Mutating a helical minibinder against a MarR family regulator

Target, a MarR family DNA-binding transcriptional regulator from Agrococcus jejuensis (possibly one domain of it): MAEAQLARRRQQDDRGPSQTTLDVLRLVVEAAERDELITPTDIARQTGLTGSGITPVLKRLVVDGLVSFTPSPQDARSKTVQPTERGGDQLAATLDARIVEAAADLDPASADAVARFLDRVRAIVDEECT

Starting binder, 74 residues in three helices: PSVRAVIVAALPIGAALIQARGGDTPEARALLRRAVKLLRRVRRGDLEGVDEEIERLLRELDRIQEEFRRRNRQ

In silico complex, binder last:
């Protein structure tokens, strides 16, 4: 019982602020891609954080230049959260690294099959385009 | 699934394999970034210019793989 509880805490600590920060950044970027306004309250609800829990995460993202606040056109007391270009690039780099790790885990036969498929497609495209 | 969808899903995998196998260069990173962007465009239905981008990414993938193989023979 206590050993499993300690293991969970260590795992959470290793994934703490940077994992939460990544989740928040992802939600902000995804909302912008859909042309949707998103507020700190929306983000807190979607991440399961309290309002007091989301505020320091968003402030850190603003300080890092990854998001910005814009007054809501519907209610000047509230703010919407927008990604910056740098924020989108940071999210993309982090997600790309996870894709590379997953690719490294492919067995050699599967990796070779994907590579051969793409080589065949390229050869077909080159033939049709000459 | 359509042929386009299969190709577009495979491109990020091919690009990521270059980096995973020791080819982590700015060019390989840029290739993966572009491949993932293309996948996201296709998934949301943004198909303008997709066939041209597929062709460009396939050629760039081949170029980067050849460069990686050349360096590792030396």
């Amino acid at each position: 019982m206590a050993e499993a509880q300690l293991a969970r805490r260590r795992q959470q600590d290793d994934r703490g602020p940077s994992q939460t920060t990544l989740d928040v950044l992802r939600l902000v970027v995804e909302a912008a891609e859909r042309d949707e306004l998103i507020t700190p309250t929306d983000i807190a609800r979607q991440t399961g954080l309290t309002g007091s829990g989301i505020t320091p995460v968003l402030k850190r993202l603003v300080v890092d230049g990854l998001v910005s606040f814009t007054p809501s056109p519907q209610d000047a007391r509230s703010k919407t959260v927008q990604p910056t270009e740098r924020g989108g690039d940071q999210l993309a780099a982090t997600l790309d690294a996870r894709i590379v790790e997953a690719a490294a885990d492919l067995d050699p036969a599967s990796a070779d099959a994907v590579a051969r498929f793409l080589d065949r497609v390229r050869a077909i495209v080159d033939e049709e385009c000459t | 699934p359509s042929v386009r969808a299969v190709i577009v899903a495979a491109l990020p995998i091919g690009a990521a394999l270059i980096q995973a196998r020791g080819g982590d260069t700015p060019e390989a990173r840029a290739l993966l970034r572009r491949a993932v962007k293309l996948l996201r465009r296709v998934r949301r239905g943004d198909l303008e210019g997709v066939d041209e981008e597929i062709e460009r990414l396939l050629r760039e993938l081949d170029r980067i793989q050849e460069e990686f193989r050349r360096r590792n023979r030396q």

The site is largely helical. Its hydrophobic surface includes target Ile99, Val100, Val114, Phe117, Leu118, Val121 and Val125, and its charged residues include Glu33, Asp96, Asp112, Asp119, Arg122 and Asp126. All structures and outcomes below are predictions from a model, and none has been verified by experiment. Each round applies two mutations to the running best, initially the starting binder.

Round 1. Arg21Ser with Glu55Ser is predicted to impair binding. Arg21, on binder helix 1, forms a salt bridge with target Asp112, and Glu55, on helix 3, rests on target Val125. The variant has no reliable placement on the target. Serine is short and neutral, so it probably replaces neither contact.

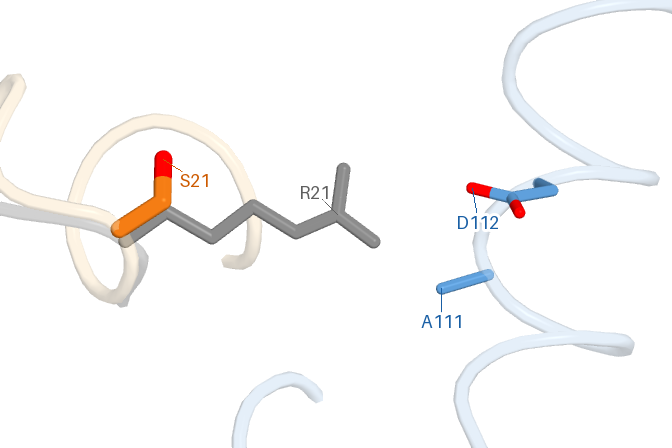
Arg21Ser overlaid on the earlier pose near target Ala111 and Asp112, with the old side chain gray, the new one orange and target residues blue. In every panel, a dashed line is a polar contact in that particular model; the text counts only contacts that most of the models share.

Round 2. With Leu32Ser and Leu61Phe, predicted affinity is lower. Leu32, on binder helix 2, lies against target Asp96, while Leu61, on helix 3, meets target Leu118. The model cannot settle on a complex, so lost packing at 32 cannot be separated from added bulk at 61.

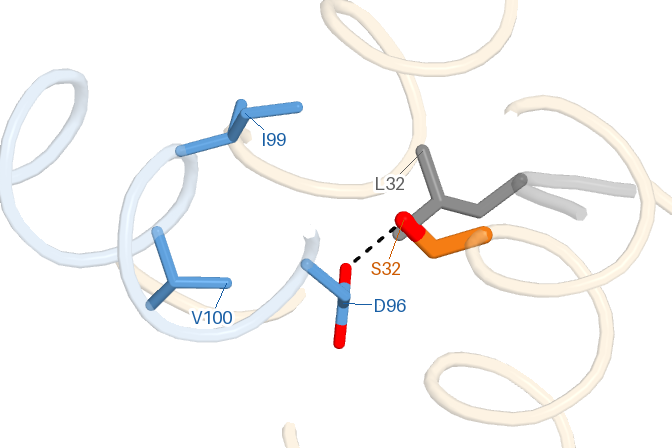
Leu32Ser with target Asp96, Ile99 and Val100.

Round 3. Ala20Asp and Leu32Trp give what is expected to be a weaker binder, with an uncertain docking position. Binder Ala20 sits against target Ala103 and Ala104, where a carboxylate would find no compensating charge. Tryptophan may also be too large for the leucine's place beside target Asp96.

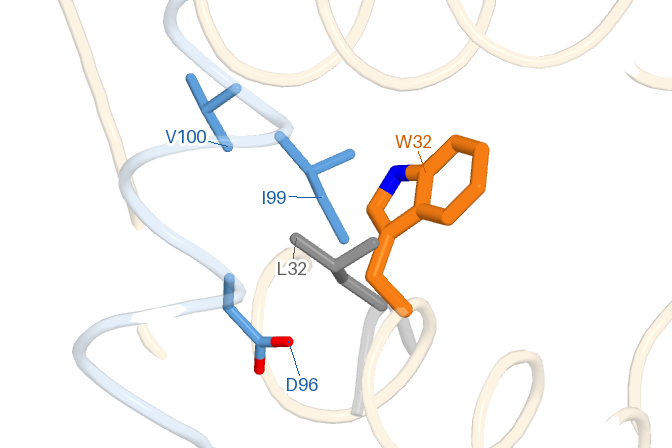
Leu32Trp overlaid on the earlier pose, with target Asp96, Ile99 and Val100.

Round 4. Ala16Met plus Leu17Asp reduces predicted binding. On helix 1, Ala16 touches target Ile99 and Val100, and Leu17 touches target Ala103 and Ala111. No dependable complex emerges. Burying aspartate among nonpolar groups is usually costly, and methionine may crowd a space that alanine already fills.

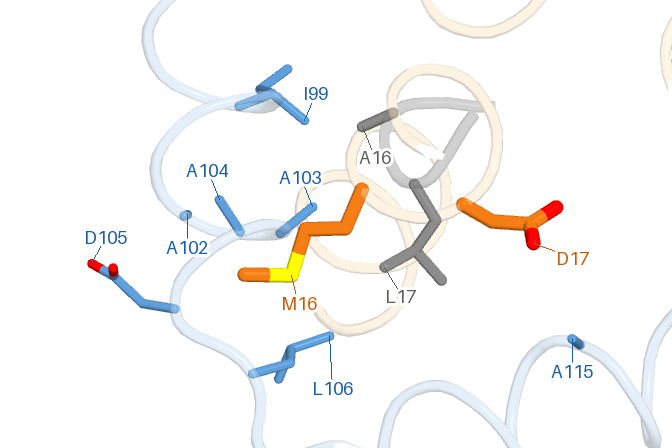
Leu17Asp and Ala16Met overlaid on the earlier pose, with target residues including Ile99, Ala103 and Leu106.

Round 5. Ile13Val with Arg59Gln is less likely to bind, by the model, and its placement is unresolved. Valine trims a carbon from the helix 1 side chain that meets target Val114. Glutamine removes the charge that pairs helix 3 with target Asp126. Either loss could be responsible.

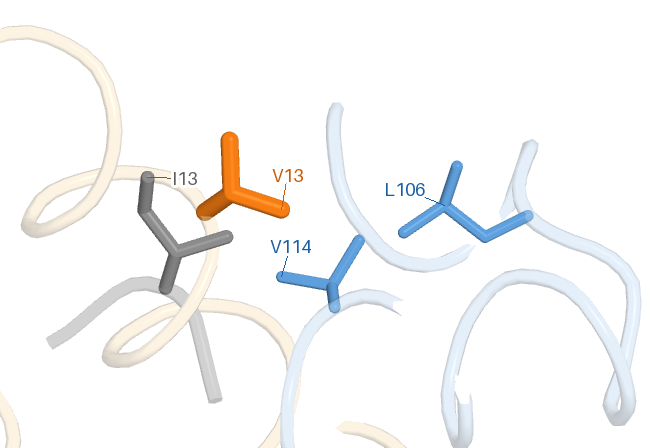
Ile13Val with target Leu106 and Val114.

Round 6. Ala20Thr and Arg21Lys lower predicted affinity, leaving no trustworthy bound structure. Threonine adds a branch facing target Ala103 and Ala104. Lysine keeps the positive charge but may not reproduce arginine's hydrogen bonds to target Asp112.

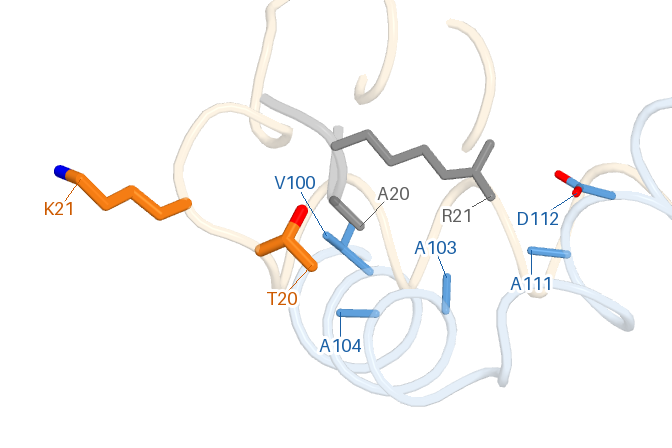
Ala20Thr and Arg21Lys overlaid on the earlier pose, with target residues including Ala103, Ala104 and Asp112.

Round 7. Leu11Phe with Leu17Phe is predicted to impair binding. The original leucines contact target Leu118 (from position 11) and Ala103 and Ala111 (from 17). The model no longer places the binder with any certainty, perhaps because rigid rings hold helix 1 away from the surface.

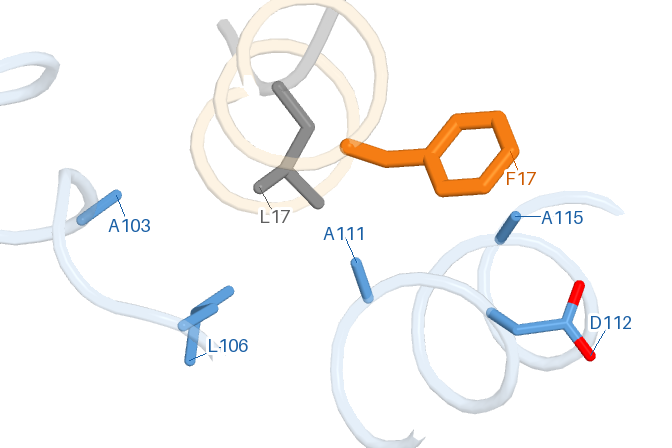
Leu17Phe with target residues including Ala103, Leu106 and Ala111.

Round 8. For Ile13Phe with Arg33Gln, predicted binding is reduced and the docking is doubtful. Binder Arg33, on helix 2, lies on target Ala92 and pairs with Asp96, a salt bridge glutamine cannot make. The ring at 13 may also fit poorly against target Val114.

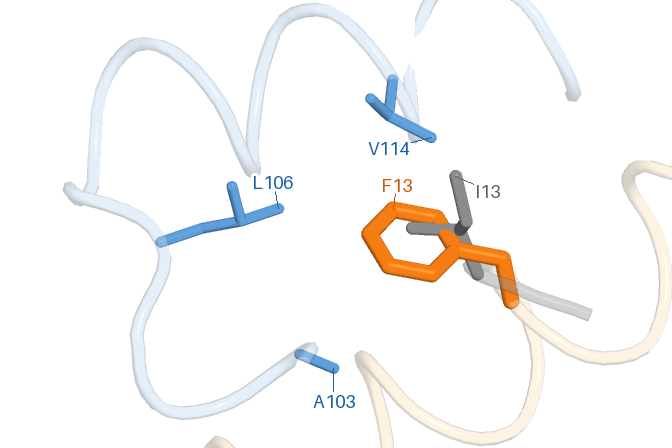
Ile13Phe with target Ala103, Leu106 and Val114.

Round 9. Glu55Asp and Leu58Val together are expected to make a weaker binder. Leu58, on helix 3, spans target Leu118, Val121 and Arg122, and Glu55 reaches target Val125. Both replacements are shorter, and the lack of a settled complex may reflect thinner packing along this helix.

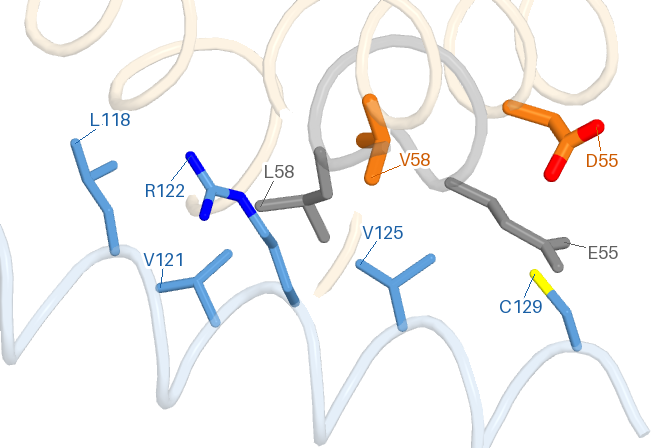
Leu58Val and Glu55Asp with target residues including Leu118, Val121, Arg122 and Val125.

Round 10. Ile13Phe, now paired with Arg59Asn, lowers predicted affinity. As in round 8, a ring facing target Val114 comes with the loss of a salt bridge, here to target Asp126. The binder's position is unclear and the two effects remain entangled. The starting design is still the running best.

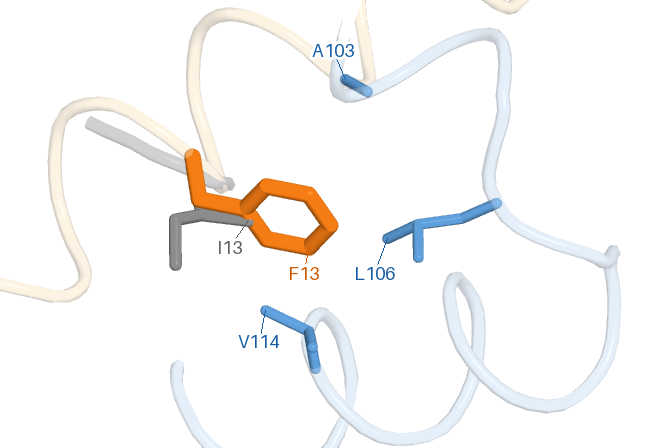
Ile13Phe beside target Ala103, Leu106 and Val114.

Round 11. Leu17Ile with Asp62Ala is predicted to improve binding. Binder Ile17 keeps target Ala111 and trades Ala103 for Leu106 and Val114, larger hydrophobic partners. On helix 3, Ala62 still touches target Arg122 but gives up aspartate's salt bridge to it, and also its close approach to the like-charged target Asp119. Better packing, relieved repulsion or both could explain the gain. Both mutations enter the running best.

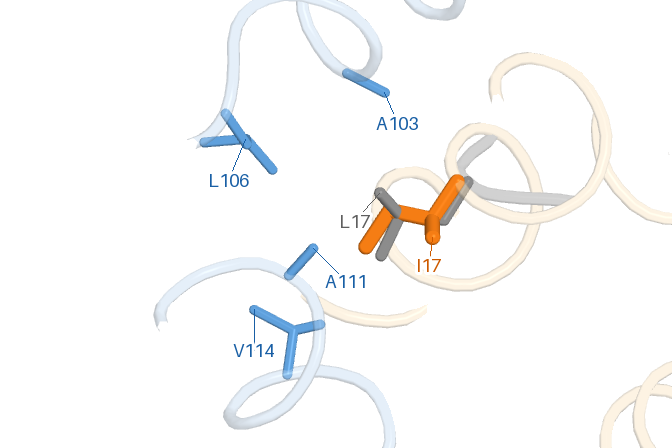
Leu17Ile with target Ala103, Leu106, Ala111 and Val114.

Round 12. With Ala16Met and Glu55Asp, predicted binding is greatly reduced, and no convincing complex forms. Each has appeared in an unfavorable pair before. Methionine may overfill the space at target Ile99 and Val100, while aspartate offers little nonpolar surface to target Val125.

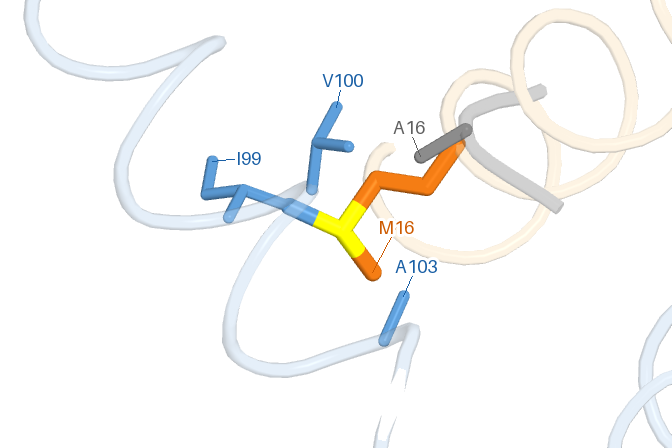
Ala16Met with target Ile99, Val100 and Ala103.

Round 13. Gln19Asn plus Leu32Phe is much less likely to bind, by the model, which cannot position it reliably. Asparagine shortens the helix 1 side chain lying on target Val100. Phenylalanine, like serine and tryptophan earlier, may match the surface at target Asp96 less well than leucine, though none was tested alone.

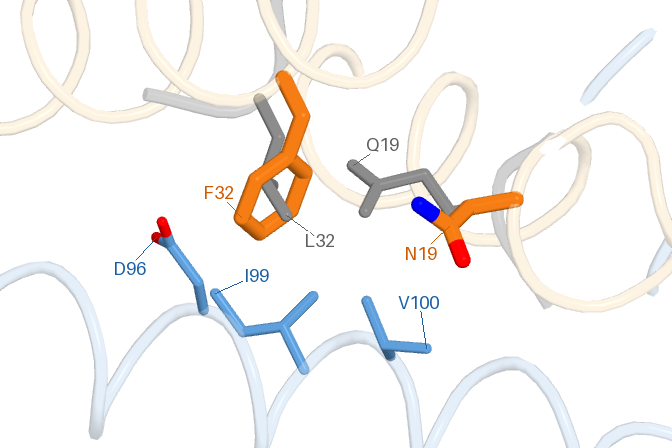
Leu32Phe and Gln19Asn with target Asp96, Ile99 and Val100.

Round 14. Ile7Met with Ile17Met gives far lower predicted affinity and an ill-defined complex. On helix 1, Ile7 contacts target Val121, and Ile17 contacts target Leu106, Ala111 and Val114. Methionine is also hydrophobic but longer and more flexible, so shape appears to matter at one or both positions.

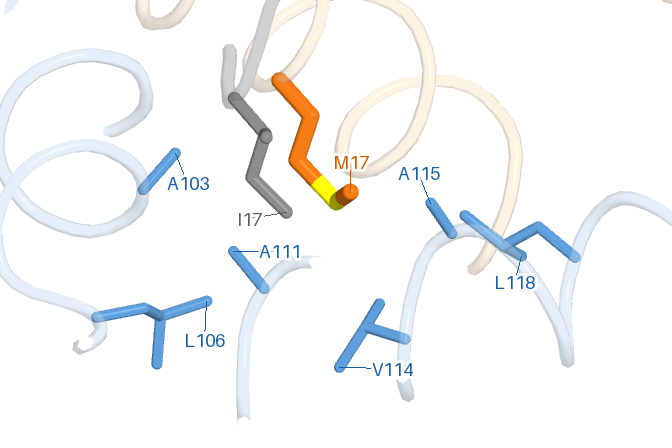
Ile17Met with target residues including Leu106, Ala111 and Val114.

Round 15. Val6Ser and Ile13Gly are predicted to impair binding severely, with no clear placement on the target. They remove the hydrophobic side chains that meet target Phe117 and Val114, respectively. Glycine may also loosen helix 1.

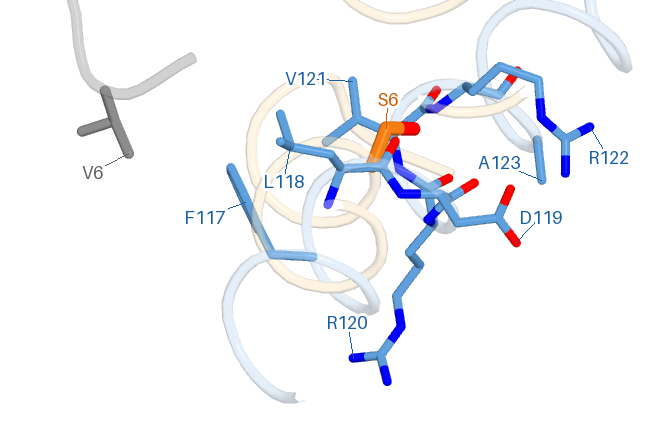
Val6Ser overlaid on the earlier pose, with target residues including Phe117, Leu118 and Val121.

Round 16. Glu55Val with Arg73Ala raises predicted affinity. Binder Val55 contacts target Val125 as glutamate did, but with a wholly nonpolar side chain, plausibly a better match than glutamate, serine or aspartate. Binder Arg59 also gains packing against target Arg122. Position 73, late in helix 3, has no persistent target contact before or after, so contacts cannot explain any part it plays. The running best takes both mutations.

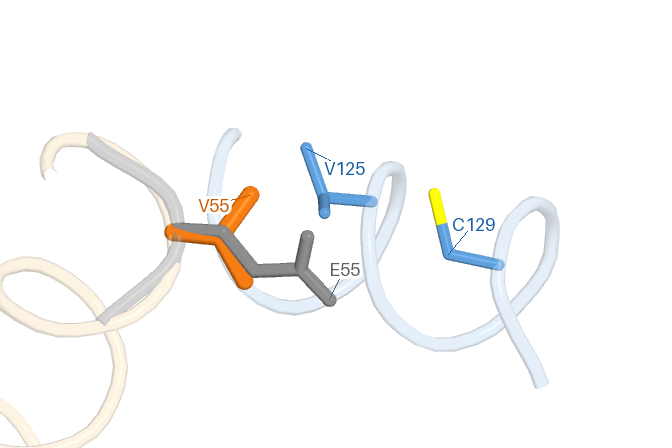
Glu55Val with target Val125 and Cys129.

Round 17. Ile13Leu with Val36Ile is expected to be a much weaker binder. Leu13 keeps target Val114 and adds Ala103 and Leu106. On helix 2, Val36 only grazes target Asp96 and Ile99, whereas Ile36 packs against them. These contacts do not explain the drop, and they show that touching more of the target need not help. The pair is discarded.

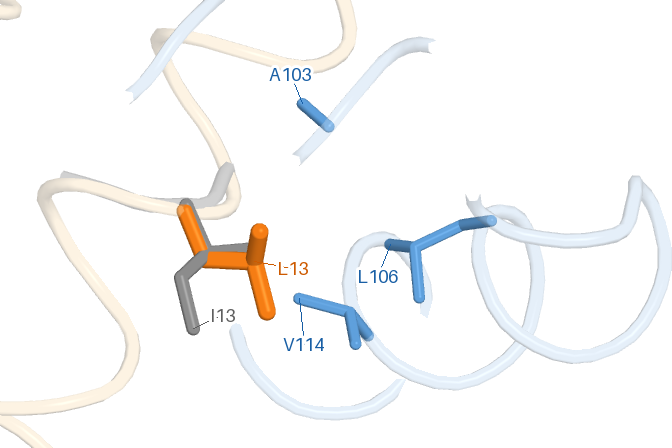
Ile13Leu with target Ala103, Leu106 and Val114.

Round 18. With Gln19Ile and Leu61Tyr, predicted binding is improved. Binder Ile19 stays on target Val100, now as a hydrophobic partner, and Tyr61 stays on target Leu118. Nearby, binder Ala62 packs against target Arg122, while Leu58 loses target Leu118 and Arg59 loses its packing on target Arg122. Neither mutation can be credited alone, but position 61 seems to accept a ring, suggesting that Leu32Ser may have been the difficulty in round 2. Both mutations are kept.

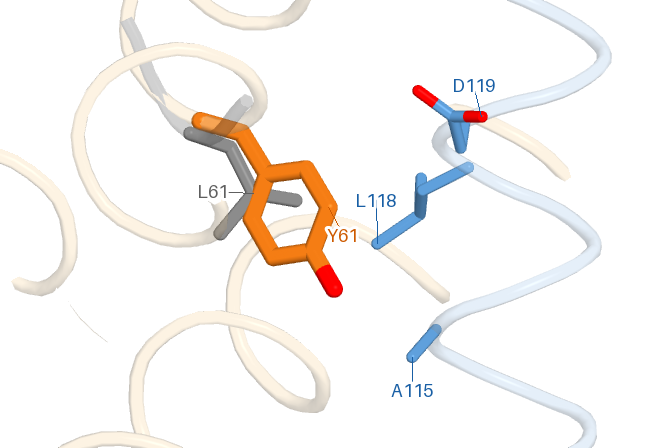
Leu61Tyr with target Ala115, Leu118 and Asp119.

The best design overall carries Leu17Ile, Gln19Ile, Glu55Val, Leu61Tyr, Asp62Ala and Arg73Ala. Its predicted binding is far better than that of the start, and its interface is modelled with confidence.

Final binder: PSVRAVIVAALPIGAAIIIARGGDTPEARALLRRAVKLLRRVRRGDLEGVDEEIVRLLREYARIQEEFRRRNAQ

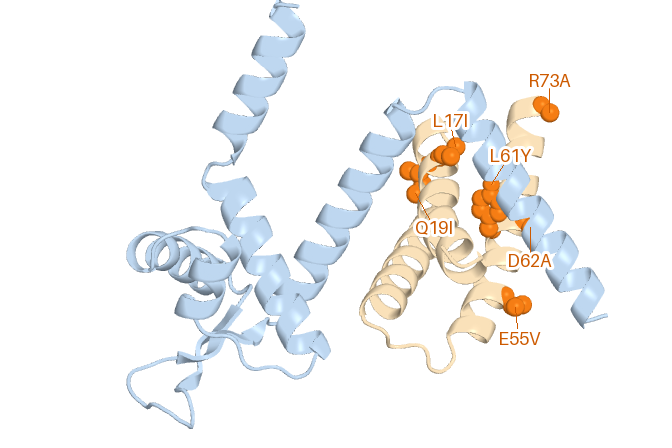
The final complex, with the target pale blue, the binder pale orange and side chains that differ from the start as orange spheres.

Because mutations came in pairs, preferences at single positions are inferences. The predictions favor a closely fitted hydrophobic face on binder helix 1. Val6, Ile7, Ala10 and Leu11 cover target Phe117, Leu118 and Val121, while isoleucines at 13, 17 and 19 cover target Leu106, Ala111, Val114 and Val100. Small alanines suit binder positions 16 and 20, and leucine suits 32. On helix 3, the predictions favor Val55 against target Val125, Leu58 against Val121 and Arg122, Tyr61 against Leu118, and a small neutral residue at 62.

Around this core, the favored design offers arginines to the target's acids: binder Arg21 to Asp112, Arg33 to Asp96, Arg40 and Arg44 to Glu33, and Arg59 to Asp126. The predictions argue against removing those charges, placing acids against nonpolar patches or near target Asp119, enlarging positions 16 and 20, and exchanging the isoleucines at 13 and 17, even for other hydrophobic residues.